# Nanobody substitutions at the surface of ribosomal protein bS6

The target was small ribosomal subunit protein bS6 from an Opitutae bacterium.

Target sequence: MSKRNYKATMVLDPRGNEGGSDEFISQMSDVIRSVDGEVKKVENLGPQDFARKSSSNLSNGVYFQFDIEADPMLPSRLLEKLSLEKKLDRIVVERL

Starting nanobody, numbered sequentially along the chain: EVQLVESGGGLVEAGGSLRLSCVASGLTSNISELAWFRQVPGQEREFVSHIDALTGKPYYADSVKGRFTISRDNAKNAMYLQMNELKPDDTAVYYCAARQLYQLSPRVWVLQYFWGQGTQVTVSS

This is the structural model for those sequences.
């Protein structure tokens, strides 16, 4: 089965991140691995104000990017697993 | 496309009650969560309560647990927040939100919140 490369960008509400960035990265890496993803790289991009003209017009948050190698089912499995994670304002998964 | 409209806000004395309503349109079957947030001007949004779109299980922030009750009427595409024992600290604009999973393109998947315009709740002491 062919492996694919993905970039997952996670936007975290800063008020809900009491454990800090290292704890969040560890937690999310474990989730990615639980859906058979291999974490190749993680970047903490810090506070960003990139998102605009969406329905909310509000995007203050802490941005993290994960480079993932996995089979083609990764995006659906990961997003379903994270669907109730209240700390996450937005997750974008892109196949590279 | 997705529209969320809140109503039921207003002015109430401390100890009083209000019931907020949120009517949704344009939602898809891929909604994972319906929620209430609130915001005091100059502060970040605060989670209040949510209800799982599939199971109907409610969750509450500690600050409102025991005083607020979230419910849903799927036939009317509506969500409600019953707010009892209101305190001045509950004063805020309350927002209805829906969390939606969708695919933006064949290579891009997105999970994010969509928001209503808000309804003002003011609790006088």
């Amino acid at each position: 089965m062919s492996k694919r490369n993905y970039k997952a960008t996670m936007v975290l509400d800063p008020r809900g991140n009491e454990g800090g960035s290292d704890e969040f990265i560890s937690q999310m890496s474990d989730v990615i691995r639980s859906v058979d993803g291999e974490v190749k790289k993680v970047e903490n991009l810090g506070p960003q104000d990139f998102a605009r003209k969406s329905s909310s017009n509000l995007s203050n948050g802490v941005y993290f990017q994960f480079d993932i190698e996995a089979d083609p089912m990764l995006p659906s499995r990961l997003l379903e697993k994270l669907s109730l994670e209240k700390k996450l304002d937005r997750i974008v998964v892109e196949r590279l | 496309e997705v529209q969320l409209v809140e109503s039921g806000g207003g002015l109430v004395e401390a100890g009083g009650s209000l019931r907020l309503s949120c009517v949704a349109s344009g939602l898809t079957s891929n909604i994972s969560e319906l929620a209430w947030f609130r915001q005091v001007p100059g502060q970040e949004r605060e989670f209040v309560s949510h209800i799982d779109a599939l199971t109907g299980k409610p969750y509450y922030a500690d600050s409102v647990k025991g005083r607020f009750t979230i419910s849903r009427d799927n036939a009317k595409n509506a969500m409600y927040l019953q707010m009892n024992e209101l305190k001045p600290d509950d004063t805020a604009v309350y927002y209805c939100a829906a969390r939606q999973l969708y695919q933006l393109s064949p290579r891009v998947w997105v999970l994010q919140y969509f928001w209503g315009q808000g309804t003002q709740v003011t609790v006088s002491s």

All structures and binding outcomes described here were computed, and none was measured in an experiment.

## CDR3 and the neighbouring CDR1 positions

The first mutant, Y113->F in CDR3, left predicted binding essentially unchanged. The tyrosine had only grazed target S55, L88 and D89, whereas phenylalanine packed against S83, L88 and D89 and formed a backbone hydrogen bond with D89. Binder E44 gained a salt bridge to target K86, while binder F47 lost its contact with that lysine. The hydroxyl appeared dispensable, but the starting nanobody remained the best design so far.

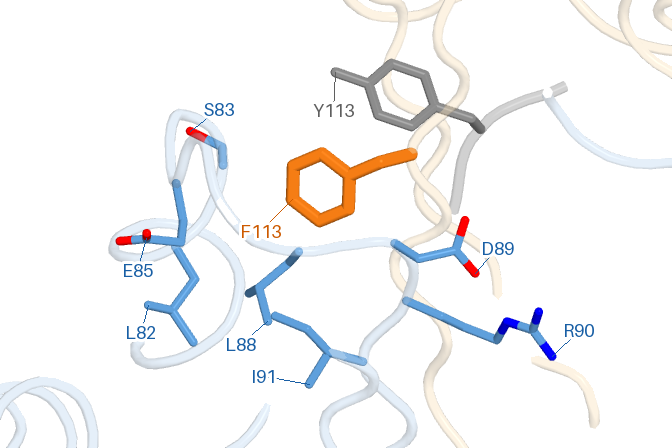
Y113->F near target S83, L88 and D89, with the old side chain in gray, the new one in orange and target residues in blue. Throughout, dashed lines are the polar contacts of just the one model drawn; the text goes by what most predictions agree on, which may be fewer bonds.

Combining L101->V, W109->Y and V110->L in CDR3 gave a poorer predicted binder, for which no reliable binding arrangement emerged. Originally, L101 had rested on target L79 and V110 on target V92, while W109 lay against P75, V93 and R95 and shared backbone hydrogen bonding with V93. Reshaping these hydrophobic side chains together may have spoiled the fit, although no one substitution could be blamed.

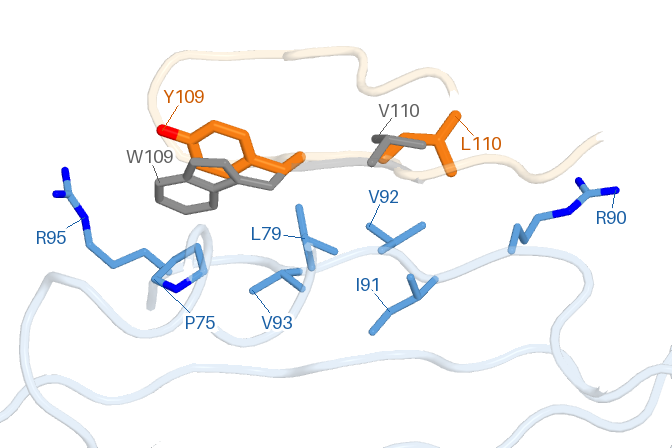
W109->Y and V110->L beside target P75, V92, V93 and R95.

With E33->I in CDR1, predicted binding stayed about level. Glutamate had made marginal contact with target S83 and L84, and isoleucine packed against L84. Although an aliphatic side chain is a natural partner for leucine, the added contact brought no evident advantage and was not retained.

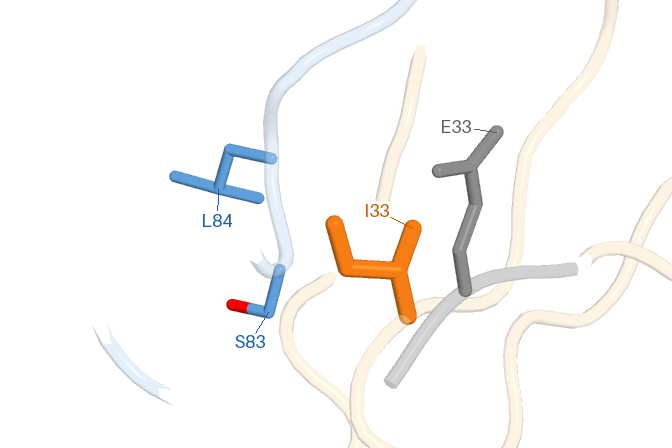
E33->I beside target S83 and L84.

W109->F, made alone, was predicted to diminish binding severely, and the mutant could not be placed on the target with confidence. Phenylalanine is aromatic but smaller than tryptophan and lacks its ring NH. The full indole was probably needed to span target P75, V93 and R95 and to steady the backbone pairing with V93.

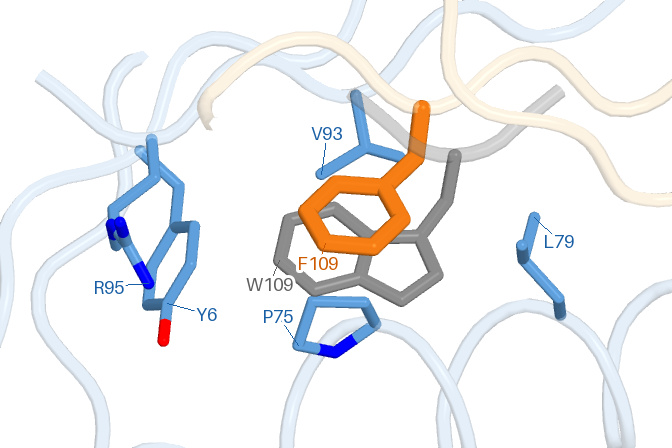
W109->F among target Y6, P75, L79, V93 and R95.

The CDR1 mutant S32->P was neither a better nor a poorer predicted binder. Serine had brushed target S83, whereas proline made no persistent contact, and the nanobody shifted on the target. Binder V110 gained packing on R90, and Y113 on L84 and L88, while binder F47 and W115 lost their contacts with K86 and S56. These changes may have offset one another, and the starting sequence was kept.

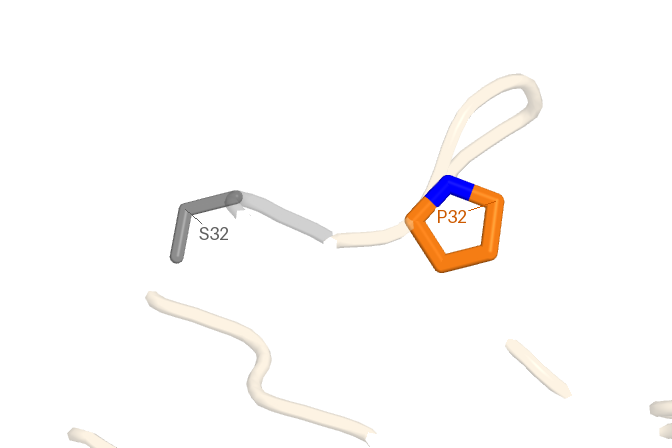
S32->P, with the earlier binder superposed on the mutant's pose and no target residue near enough to draw.

## The target's helix and adjoining strand

The CDR3 substitutions R99->M, L111->S and F114->M were together predicted to diminish binding. R99 had packed on target L88 and donated hydrogen bonds to the backbone of E85 and L88, which methionine, now against S83, could not do. L111 had bridged target L79 and L82 in the helix and I91 in the strand, whereas serine kept only the packing and backbone bond with I91. At position 114, contact moved from target S55 to S56.

New hydrogen bonds from binder Q112 to target R90, and from W115 to N57 and D89, evidently did not compensate, and W115 no longer packed on S56. The losses at positions 99 and 111 were both plausible causes, but could not be separated.

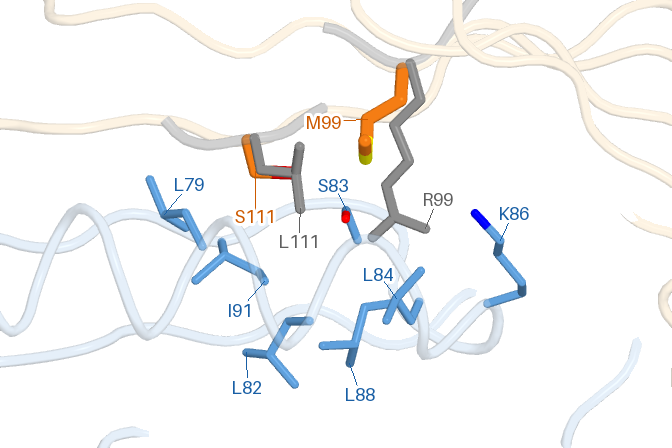
L111->S and R99->M near target L79, L82, S83, L88 and I91.

A mutant carrying T28->I in CDR1, A53->V in CDR2 and V110->I in CDR3 was a far poorer predicted binder, with no dependable pose. Neither T28 nor A53 had made steady contact with the target, whereas V110 had packed on V92. Extra bulk at position 110 may have disturbed the pairing of the strands, though indirect effects from the other substitutions remained possible.

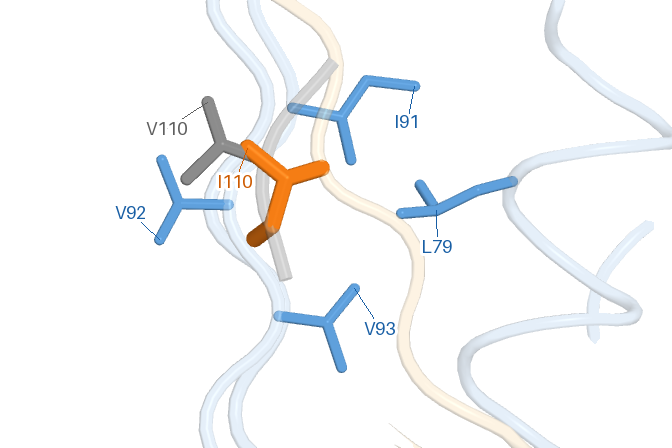
V110->I near target I91, V92 and V93, with the mutant superposed on the earlier design's pose.

Introducing D52->S in CDR2 with L111->I and Q112->I in CDR3 was predicted to diminish binding sharply, and the model settled on no convincing complex. D52 had scarcely reached target L84, but L111 had packed among L79, L82 and I91, and Q112 had lain along R90. Isoleucine branches closer to the backbone than leucine and lacks glutamine's polar tip, so it may have suited neither CDR3 site. The individual effects were unresolved, and the starting design still stood.

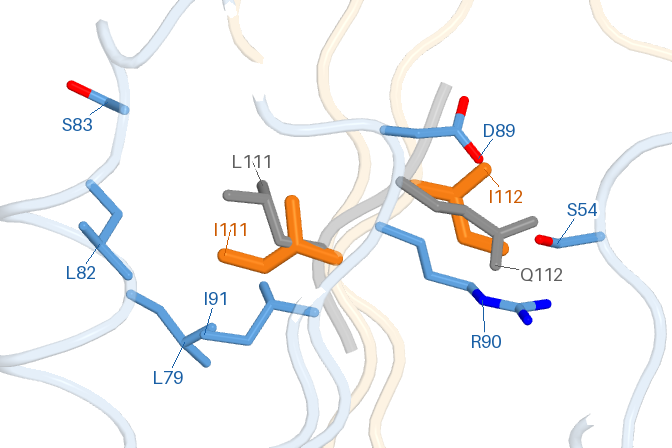
L111->I and Q112->I facing target L79, L82, R90 and I91.

## CDR1 and the ends of the CDR3 strand

T28->L in CDR1 produced a better predicted binder. Neither threonine nor leucine touched the target consistently, and binder W115 lost its packing on target S56, so the contacts did not explain the gain. An effect on the shape of CDR1 was conceivable. This mutant became the best design so far and the parent of those that followed.

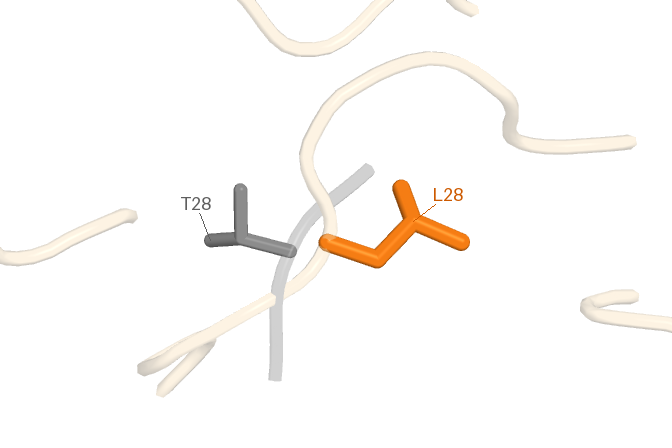
T28->L, with no target residue close enough to be shown.

On this background, V108->I in CDR3 was predicted to diminish binding greatly. Valine had packed against target E94, but the mutant adopted a different pose in which isoleucine lay on L79 and I91. Binder L111 normally occupied that patch, suggesting that a larger hydrophobic residue at position 108 favored a competing, less suitable arrangement.

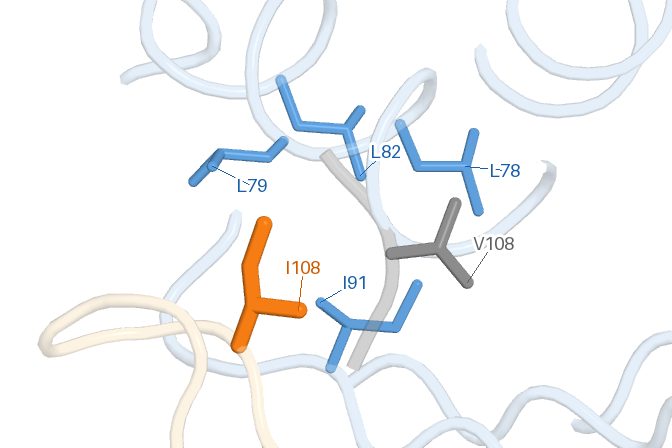
V108->I near target L79, L82 and I91, with the earlier binder superposed on the mutant's pose.

The mutant Y113->W was a poorer predicted binder than its parent. In the parent, Y113 formed a backbone hydrogen bond with target D89. Tryptophan preserved it, packed on D89 and added a hydrogen bond to the L88 backbone. Elsewhere, binder R99 gained a bond to the backbone of target L82, and binder S32 lost one to that of S83. The contacts offered no clear explanation, although the larger ring may have been harder to accommodate than tyrosine or phenylalanine.

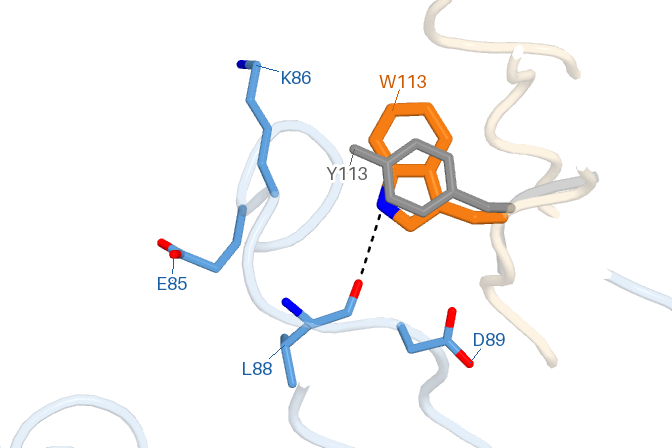
Y113->W beside target E85, K86, L88 and D89.

V108->E made little difference to predicted binding and was not carried forward. Like valine, glutamate packed against target E94, even though this brought negative charges together. A flexible, charged side chain could presumably turn its tip toward solvent, and would be less drawn than isoleucine to the hydrophobic patch.

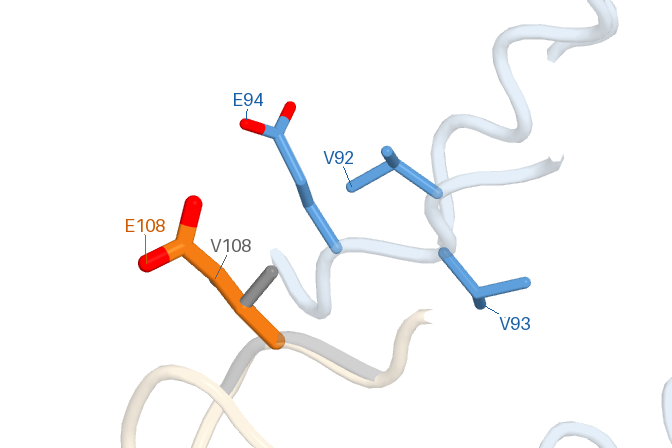
V108->E alongside target V92, V93 and E94.

## The rim of the interface and the helix face

D52->R in CDR2 was predicted to boost binding, and joined T28->L in the best design so far. Aspartate packed on target L84 in the parent, and arginine did the same. Binder R99 gained a hydrogen bond to the backbone of target L82, binder S32 lost its bond to S83, and binder E44 approached the similarly charged target E18. Arginine's longer aliphatic stem may have covered L84 better, or its charge may have suited the nearby acidic residues, but it formed no salt bridge.

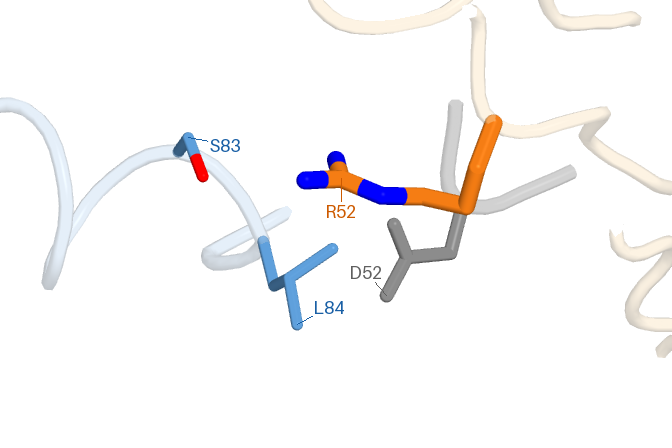
D52->R next to target S83 and L84.

Predicted binding was largely indifferent to P106->E in CDR3. Proline and glutamate both only skimmed target R95, so the opposite charges did not form a salt bridge. New packing of binder F37 on target K86, and of W109 on target Y6, brought no clear benefit, and the proline was kept.

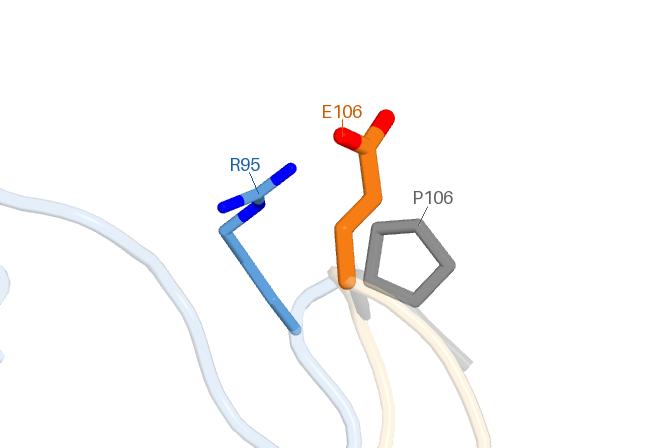
P106->E near target R95.

Together, S32->Y, V108->P and L111->Q yielded a much poorer predicted binder that lacked a well-defined pose. S32 had been in slight contact with target S83, V108 had packed on E94, and L111 had nestled among L79, L82, S83 and I91. Glutamine would put a polar amide into a largely hydrophobic site, proline could distort the CDR3 strand, and tyrosine would add bulk near the helix. Any of these might have contributed.

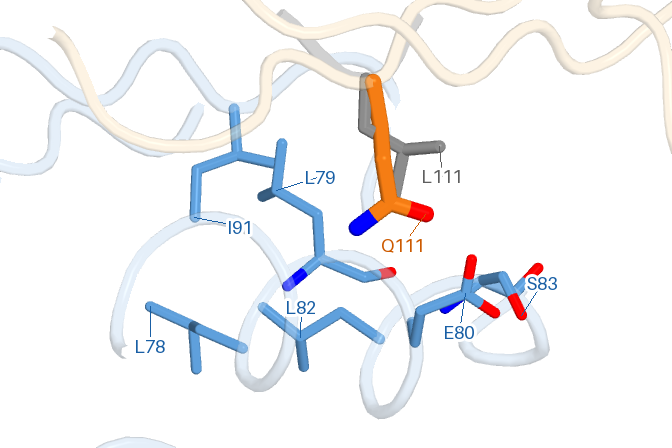
L111->Q near target L79, L82, S83 and I91, with the mutant superposed on the earlier design's pose.

Y113->R was predicted to diminish binding. Arginine kept the backbone hydrogen bond with target D89 and added one to the K86 backbone. Binder R52 gained a salt bridge with target E80, while binder H50 lost its packing on K86. As with tryptophan, extra hydrogen bonding did not help, suggesting that a single six-membered ring fitted this position best among the residues tried.

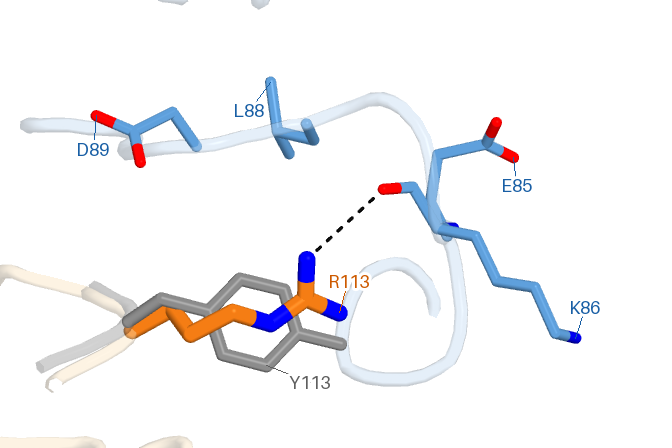
Y113->R beside target E85, K86, L88 and D89.

The combination of S32->G, A53->V and L101->R gave a better predicted binder and was retained. Glycine gave up the faint contact with target S83, and valine, like alanine, made no steady contact. Arginine at position 101 preserved leucine's packing on target L79 and added a salt bridge to E80. Binder W109 also gained contact with target Y6, while R99 stopped packing on S83 and E44 moved away from E18. The salt bridge was the most direct explanation, but R101 was never tested alone.

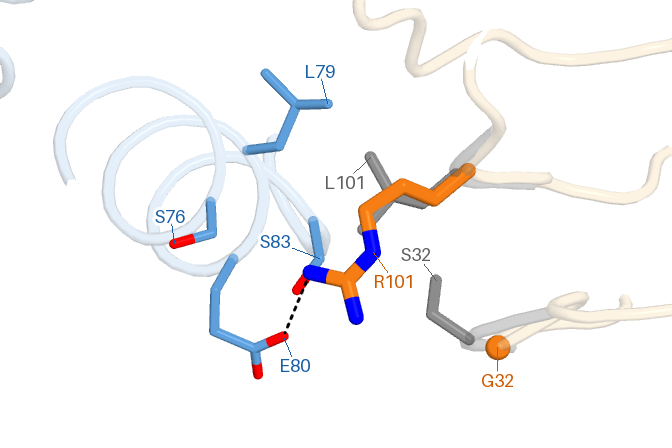
L101->R and S32->G near target S76, L79, E80 and S83.

## The interface as a whole

The best design overall carried T28->L, S32->G, D52->R, A53->V and L101->R. It was a far better predicted binder than the starting nanobody, and its interface was modelled with confidence.

Final sequence: EVQLVESGGGLVEAGGSLRLSCVASGLLSNIGELAWFRQVPGQEREFVSHIRVLTGKPYYADSVKGRFTISRDNAKNAMYLQMNELKPDDTAVYYCAARQRYQLSPRVWVLQYFWGQGTQVTVSS

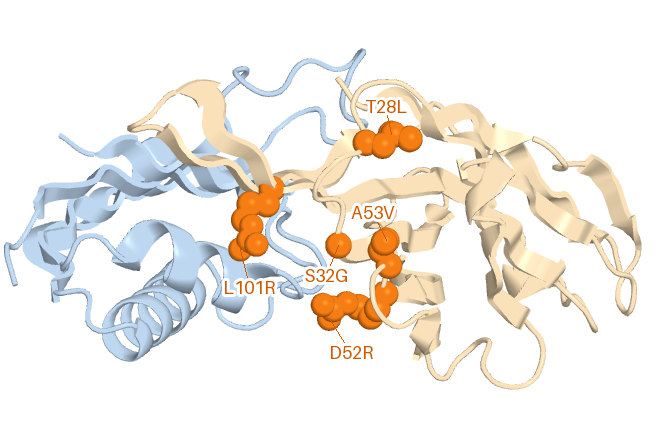
The final complex, with the target in pale blue, the binder in pale orange and side chains that differ from the start as orange spheres.

The predictions favored a CDR3 strand running along the target's D89–R95 strand, with backbone hydrogen bonds from binder R107, W109, L111 and Y113 to target R95, V93, I91 and D89, respectively. Tryptophan at position 109, against target Y6, P75, V93 and R95, was the best-supported side-chain requirement. Leucine at 111, against L79, L82 and I91, and valine at 110, against V92, also appeared worth preserving, although both were altered only in combinations. Position 108 accepted valine or glutamate, and position 113 tyrosine or phenylalanine.

Around this core, the predictions favored arginines that complemented the helix and the loop after it. Binder R99 bonded to the backbone of target S83, E85 and L88, R101 covered L79 while pairing with E80, and R52 rested on L84. Target K86 was held by binder E33, F47 and H50, while the framework residues R45 and W115 reached target D13 and D89. Leucine at position 28 was favored despite making no steady contact.

The substitutions to avoid, according to the predictions, were a smaller ring at position 109, isoleucine at 108, and tryptophan or arginine at 113. Combinations that made position 111 polar or β-branched, or enlarged position 110, were also disfavored.